Side-chain substitutions in a nanobody designed against an Sm domain-containing protein

This site poses a mixed chemical problem. It offers a strand with backbone groups available for hydrogen bonding, nonpolar side chains that favor burial, and lysines and an arginine that favor water or an acidic partner. A binder has to accommodate them all at once. The target was an Sm domain-containing protein from Debaryomycetaceae, possibly one domain of a longer chain. All structures and outcomes here were predicted by computer, and none was measured.

Target sequence: MTGLSPESLISAQMHVTITDCRNFDGILTAIDPFGNLLLSETYEISKDKFDDSKVHQRKIGLVSIPRSTIKSIKVDKRTHERIFKS

Starting nanobody: EVQLQASGGGFVQPGGSLRLSCAASGYTISNHPIGWFRQAPGKEREFVSAISGGGGTTTYYADSVKGRFTISRDNSKNTVYLQMNSLRAEDTATYYCAPALFEDIPIIPDDDDYWGQGTQVTVSS

Backbone model:
């Protein structure tokens, strides 16, 4: 059961944080009925093993993120306002 | 501007009760799901409870709070409440409210201060 209108999120650039603190930055292409997110043009963001001030981006392309792993989603302020102003 | 403000925290003895409020401005809470999340010092933010949008009354609870906490919505006051009963030391945390995707995933703006103030709940004898 979804509690949000996901059409407002389709095509948004989003930052998805999952369990184990991994992060993905990509474009939401679809949400399936179970809440899994399909992201395109996706990069995995991770910290350098030896220097916490450095980050690495790894191009993944198309990825499906299981709902059960998702801790939070960030979108830019304009997108956030558009989703929730109605 | 969409704003959600949590309030109602305080100091309480184990077994006591508190009611938290999440007041919305620029946002109509009846249309969208709202969740409560908490973060204890040194721990990650975790899901507590959520209430559905779209005029629905479906509620969700983390296993650790089921039977003790009750979430509700008062549309006339544009406010979501979290009634917390039978409080335990483990409930000590800063409590935040946010719009939720599905029941337990916060959708937040890309703004470092979004989680800033919260409302502190301290349960101690």
């Amino acid at each position: 059961m979804t509690g949000l209108s996901p059409e407002s999120l389709i095509s948004a650039q989003m930052h998805v944080t999952i369990t184990d603190c991994r992060n993905f930055d990509g474009i939401l292409t679809a949400i399936d009925p179970f809440g899994n997110l399909l992201l395109s043009e996706t990069y995995e963001i991770s910290k350098d093993k030896f220097d916490d001030s450095k980050v690495h981006q790894r191009k993944i392309g198309l990825v499906s993120i299981p709902r059960s792993t998702i801790k939070s989603i960030k979108v830019d302020k304009r997108t956030h306002e558009r989703i929730f102003k109605s | 501007e969409v704003q959600l403000q949590a309030s109602g925290g305080g100091f309480v003895q184990p077994g006591g009760s508190l009611r938290l409020s999440c007041a919305a401005s620029g946002y109509t809470i009846s249309n969208h799901p709202i969740g409560w999340f908490r973060q204890a010092p040194g721990k990650e933010r975790e899901f507590v409870s959520a209430i559905s949008g779209g005029g629905g009354t479906t509620t969700y609870y983390a296993d650790s709070v089921k039977g003790r906490f009750t979430i509700s919505r008062d549309n006339s006051k544009n406010t979501v409440y979290l009634q917390m009963n039978s409080l335990r030391a483990e409930d000590t945390a800063t409590y935040y409210c946010a719009p939720a995707l599905f029941e337990d995933i916060p959708i937040i703006p890309d703004d470092d201060d979004y989680w800033g103030q919260g409302t502190q709940v301290t349960v101690s004898s």

Numbering runs sequentially along each chain, without an antibody scheme. The starting design laid CDR3 along the target strand around I73 and V75, while CDR1 met the target's N-terminus and C-terminal helix. It served as the first lead.

Trial 1 made two CDR3 substitutions, L to T at position 101 and I to L at position 105. L101 had touched target L4 and L9, and I105 had rested on target I70, S72 and I73. Predicted binding was weaker. T101 lost target L9, and L105 shifted toward target R67 and K71, away from S72 and I73. Either loss could have outweighed the nonpolar contacts gained by binder F102 and I107.

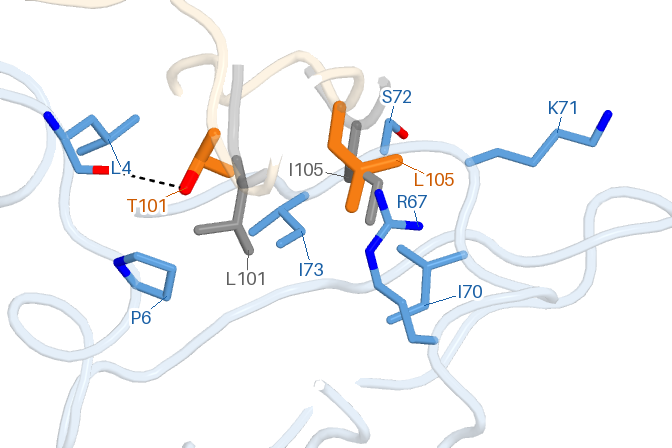
L to T at position 101 and I to L at position 105, with old side chains gray, new ones orange and target residues, including L4, R67 and I73, blue. Throughout, dashed lines are the polar contacts of just the one model drawn; the text follows the consensus of the predictions, so the two can differ.

Trial 2 changed P to E at position 99 and P to Y at position 106, both in CDR3. P99 had leaned on target F84, while P106 had touched target S72 and hydrogen-bonded to the I73 backbone. Predicted binding was far weaker. The new residues kept those contacts, so the cost may have come from losing proline's restraint on the loop.

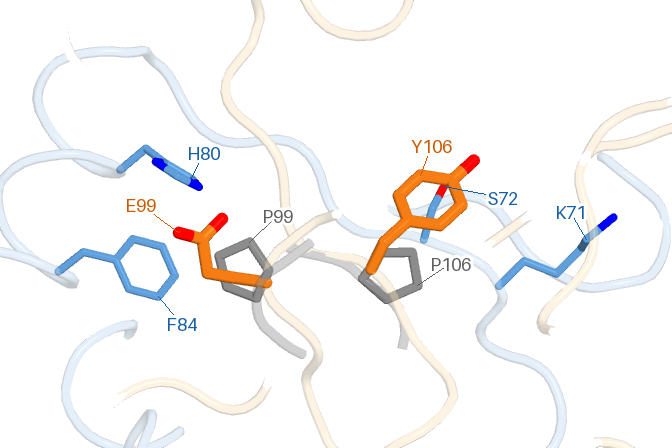
P to E at position 99 and P to Y at position 106, with target S72, H80 and F84.

Trial 3 exchanged Y for W at position 27, a CDR1 residue lying against target F84. Predicted binding was essentially unchanged, and the lead stayed. W27 met the same residue, suggesting that either aromatic ring served.

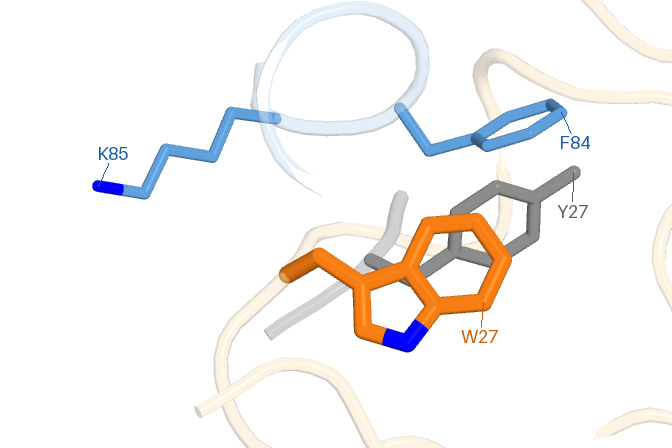
Y to W at position 27, beside target F84 and K85.

Trial 4 changed G to L at position 53 in CDR2, where glycine had only grazed target G3. This was expected neither to help nor to hurt, and it was not kept. The leucine found no lasting partner on the target.

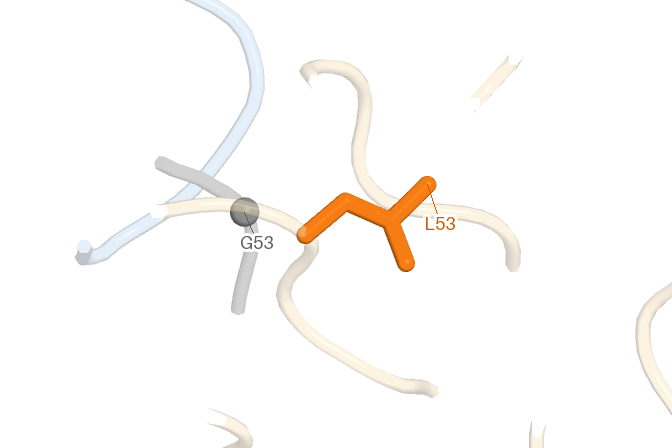
G to L at position 53, with no target residue near enough to draw.

Trial 5 combined P to L at position 33 in CDR1 with I to V at position 107 in CDR3. P33 had touched target G3 and L4. I107 had touched target L4 and F84, with a backbone hydrogen bond to H80. Predicted binding was stronger, and this became the current lead. L33 only brushed its former partners, V107 traded target L4 for I73, and binder D110 gained contact with target V75 and D76. The smaller valine may have let CDR3 settle against the strand, though neither substitution was tested alone.

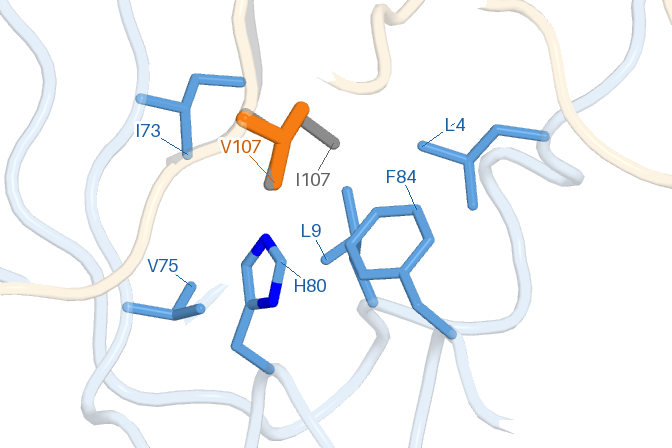
I to V at position 107, among target L4, I73, V75, H80 and F84.

Trial 6 changed S to G at position 52, a CDR2 residue without a persistent target partner. Predicted binding stayed about level, so the lead was retained. G52 just skimmed target T2, consistent with a peripheral position.

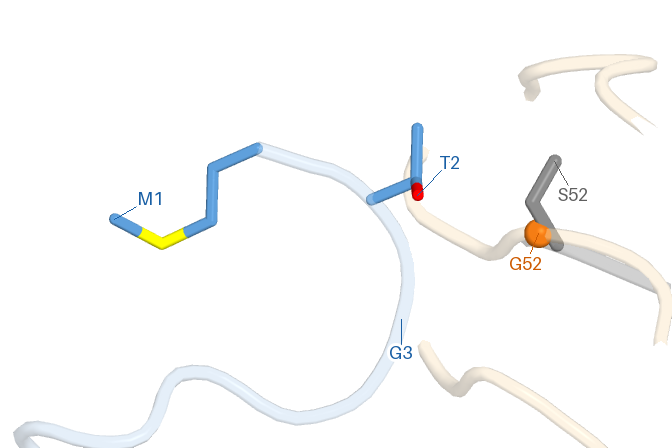
S to G at position 52, near target M1, T2 and G3.

Trial 7 changed F to I at position 102 in CDR3. In the current lead, F102 touched target P6, G35 and R67, with a backbone hydrogen bond to R67. The substitution was expected to hurt. I102 lost target P6, and binder L101 lost target L4. A flat ring probably covered the surface by the glycine and arginine better than a branched chain did.

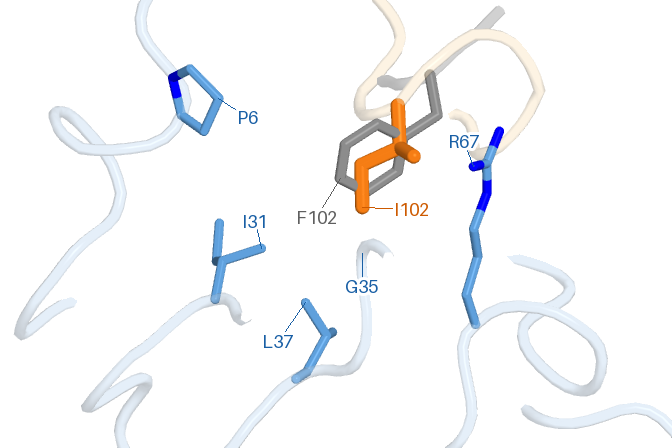
F to I at position 102, with target P6, G35 and R67.

Trial 8 made three substitutions: L to F at position 33, P to N at position 106 and D to Y at position 111. L33 had lightly touched target G3 and L4, P106 had lain along target S72 and I73, and D111 in CDR3 had grazed target K77. Predicted binding was far weaker. The model could not place the nanobody reliably, so no contacts could explain the result, although a loop proline had again been removed.

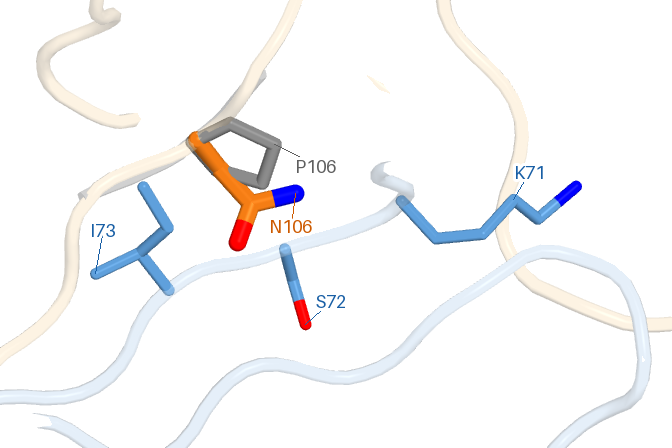
P to N at position 106, with target K71, S72 and I73.

Trial 9 changed S to W at position 52, D to W at position 104 and I to L at position 105. S52 had no regular partner, D104 in CDR3 formed a salt bridge with target R67, and I105 rested on target I70, S72 and I73. The set was expected to hurt greatly. The binding arrangement was too uncertain to read, leaving the lost charge, the added bulk and the altered branching all possible causes.

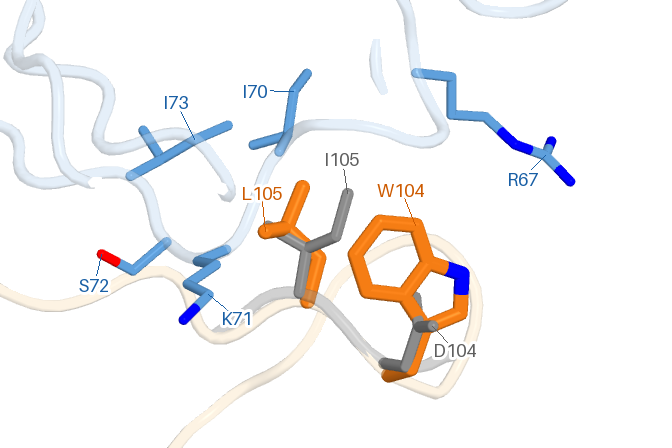
D to W at position 104 and I to L at position 105, with target R67, I70 and I73.

Trial 10 paired L to F at position 33 with V to L at position 107. L33 had been skimming target G3 and L4, while V107 sat against target I73 and F84. Predicted binding was weaker. F33 reached target M1 and T2, and L107 added target L4, L9 and V75, but binder D110 lost its close fit against target V75 and D76. Leucine may have propped the loop away from the strand. Touching more residues did not ensure a better prediction.

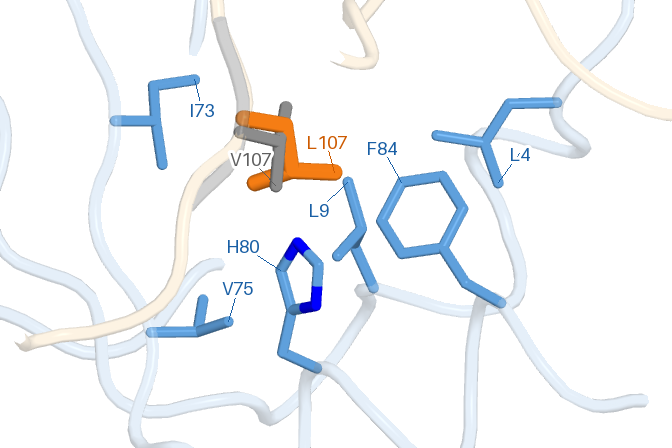
V to L at position 107, among target L4, L9, I73, V75 and F84.

Trial 11 changed F to D at position 102, replacing the ring that met target P6, G35 and R67. Predicted binding was weaker. D102 formed a salt bridge with target R67 but gave up the ring's contacts, and binder P109 lost target K77. An exposed charge pair apparently could not replace the nonpolar coverage.

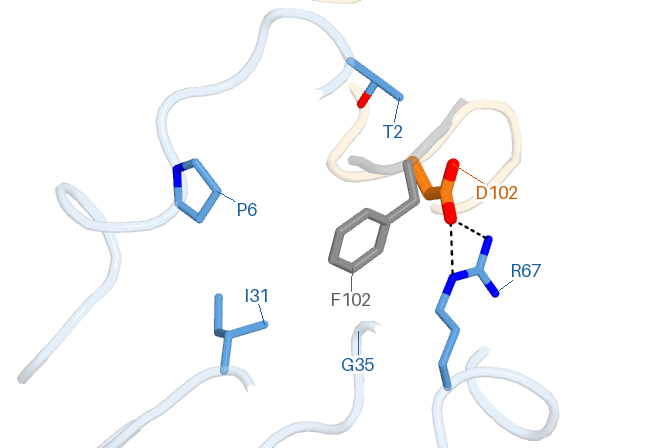
F to D at position 102, with target P6, G35 and R67.

Trial 12 combined G to R at position 53 with P to L at position 106. G53 had no consistent contact in the current lead, and P106 lay along target S72 and I73. Predicted binding was far weaker. R53 hydrogen-bonded to the target L4 backbone, while L106 kept its backbone bond but lost target S72. Binder H32 shifted toward target G3 and L4, losing its hydrogen bond to F84, and binder V2 and L101 also lost contacts. Either substitution could have driven this rearrangement.

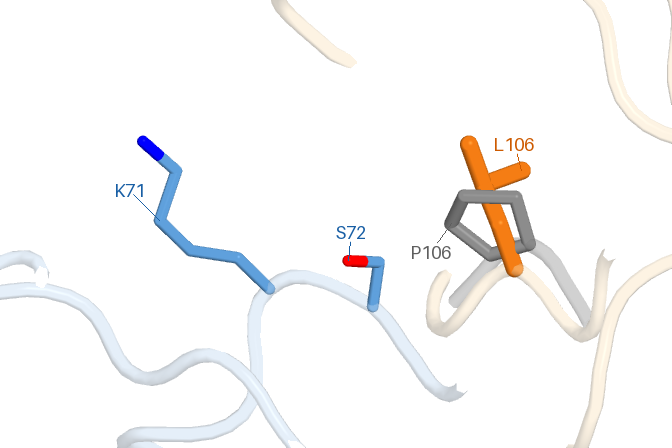
P to L at position 106, beside target K71 and S72.

Trial 13 changed Y to W at position 27, S to G at position 52 and I to V at position 105. Y27 had touched target F84, S52 had been free of the target, and I105 had met target I70, S72 and I73. Together they were expected to help, and the variant became the current lead. The substituted positions kept their partners. Binder V2 gained target H80, while binder P109 and D110 lost some contacts. The first two substitutions had each been neutral alone, which hints at a better fit for the compact valine without isolating it.

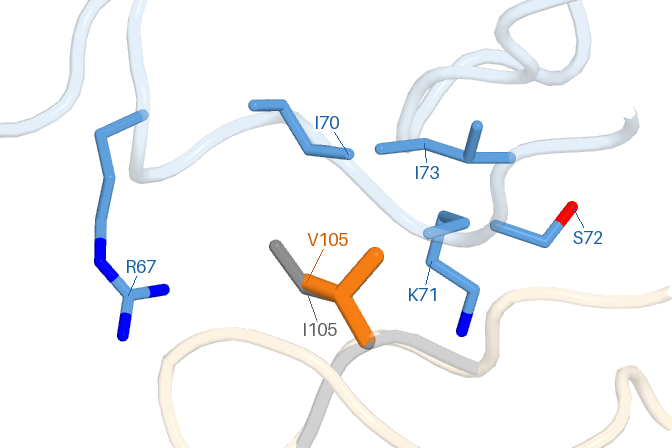
I to V at position 105, with target I70, S72 and I73.

Trial 14 changed P to K at position 99, F to L at position 102 and P to L at position 106. These residues had met target F84, the patch around target R67, and the target strand, respectively. Predicted binding was far weaker, and no dependable complex emerged. Losing both prolines and the aromatic ring may have cost the loop both shape and contact area.

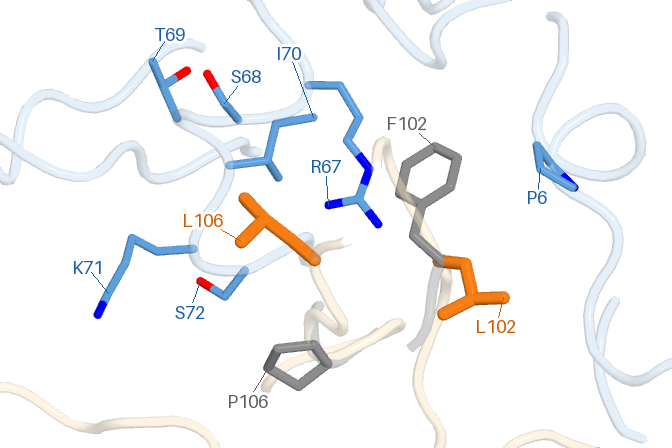
F to L at position 102 and P to L at position 106, overlaid on the current lead's pose, with target P6, R67 and S72.

Trial 15 changed H to Y at position 32 in CDR1, F to L at position 102 and V to I at position 105. H32 had touched target F84 and hydrogen-bonded to its backbone, F102 had met target P6, G35 and R67, and V105 had met target I70, S72 and I73. The combination was expected to hurt. Y32 added target L4 and I105 kept the same partners, but L102 lost target P6 and binder V2 lost target H80 and K85. This fit the earlier results at position 102, though the other substitutions may have contributed.

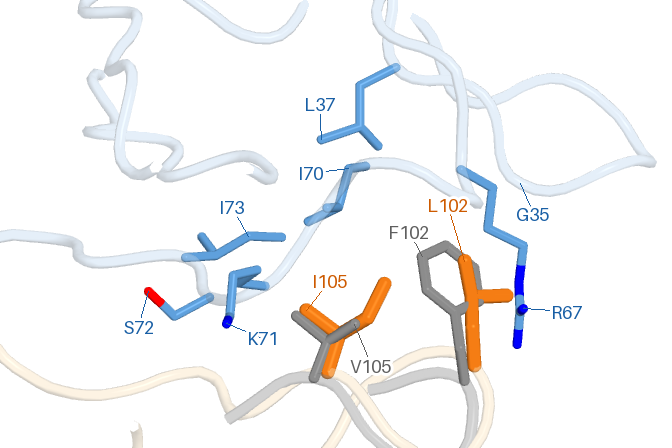
F to L at position 102 and V to I at position 105, with target G35, R67, I70 and I73.

Trial 16 changed V to G at position 107, where valine touched target I73 and F84. Predicted binding was far weaker. The backbone hydrogen bond to target H80 survived, but the side-chain contacts vanished, despite gains by binder L101 and E103. Glycine probably left a nonpolar hollow unfilled and loosened the loop.

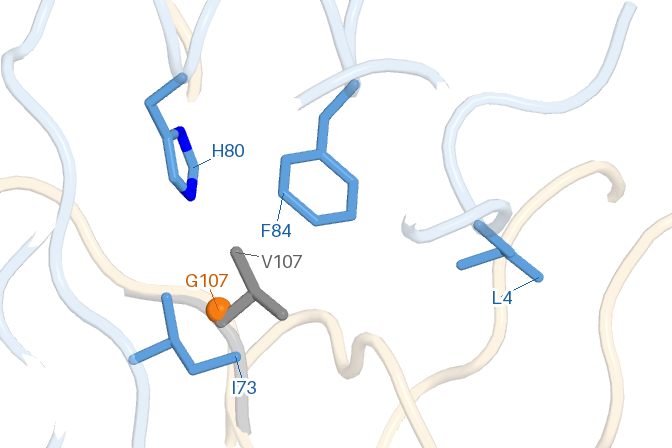
V to G at position 107, with target L4, I73, H80 and F84.

Trial 17 changed A to G at position 100, a CDR3 residue that only brushed target L4. Predicted binding was stronger, making this the current lead. G100 remained marginal, but binder L101 gained target L9 and I31, and binder E103 regained a salt bridge with target R67. Glycine may have allowed a backbone turn that seated these neighbors better.

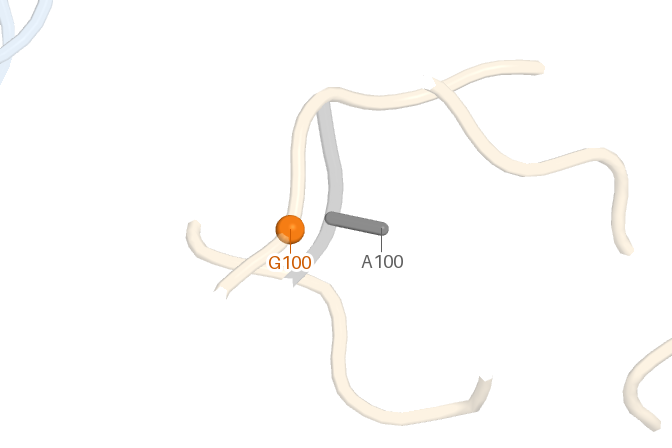
A to G at position 100, with no target residue close enough to show.

Trial 18 changed G to D at position 100, where glycine was grazing target L4. The substitution was expected to hurt, and the lead stayed. D100 touched that residue just as lightly, while binder L101 lost target I31 and binder E103 lost its salt bridge. This supported the inference that the loop was better off without a side chain here.

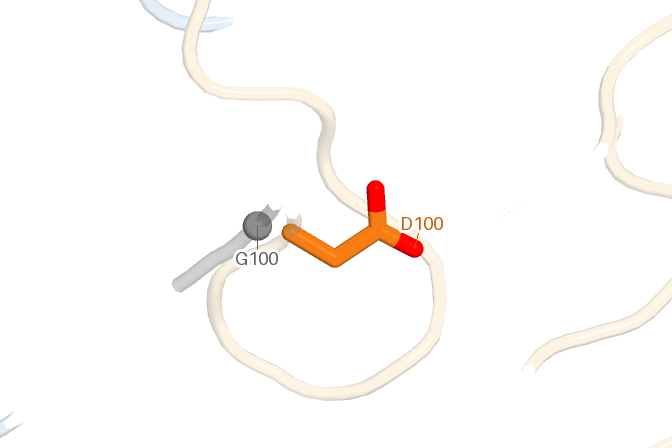
G to D at position 100, with no target residue within drawing range.

The best design came from trial 17. It carried W27, L33, G52, G100, V105 and V107, and its predicted binding was far stronger than that of the start, with a confidently modelled interface.

Final nanobody: EVQLQASGGGFVQPGGSLRLSCAASGWTISNHLIGWFRQAPGKEREFVSAIGGGGGTTTYYADSVKGRFTISRDNSKNTVYLQMNSLRAEDTATYYCAPGLFEDVPVIPDDDDYWGQGTQVTVSS

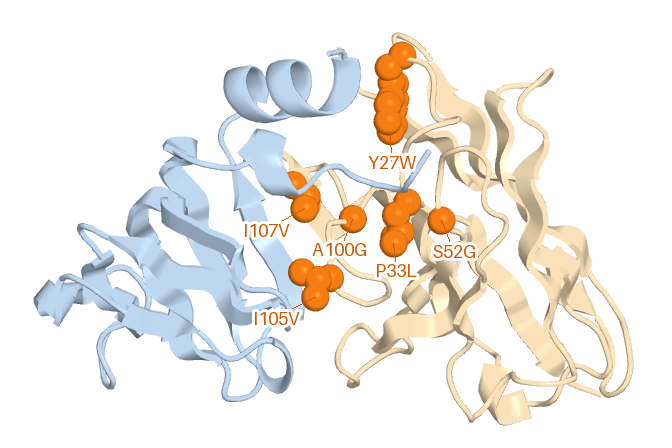
The whole final complex, with the target pale blue, the binder pale orange and side chains that differ from the start as orange spheres.

Against this target, the predictions favor a CDR3 that pairs with the strand at target I73 and V75 through the backbones of binder P106, I108 and D110. They favor compact, branched nonpolar side chains at binder positions 105 and 107, leucine at 101 facing target L4, L9 and I31, phenylalanine at 102 against target G35 and R67, and glycine at 100. Target F84 was also surrounded by binder V2, W27, H32 and P99. Acidic residues supplied the modelled salt bridges, with binder E103 and D104 facing target R67, E44 facing target K71 and D111 facing target K77, although their individual worth was not isolated.

The predictions argue against emptying binder position 107, replacing the ring at 102 or putting aspartate at 100. Leucine at 105 or 107 appeared only in poorer variants, and every variant lacking P106 was predicted to bind far more weakly, though all of these carried other substitutions too. CDR2 positions 52 and 53 offered no clear gain when changed alone.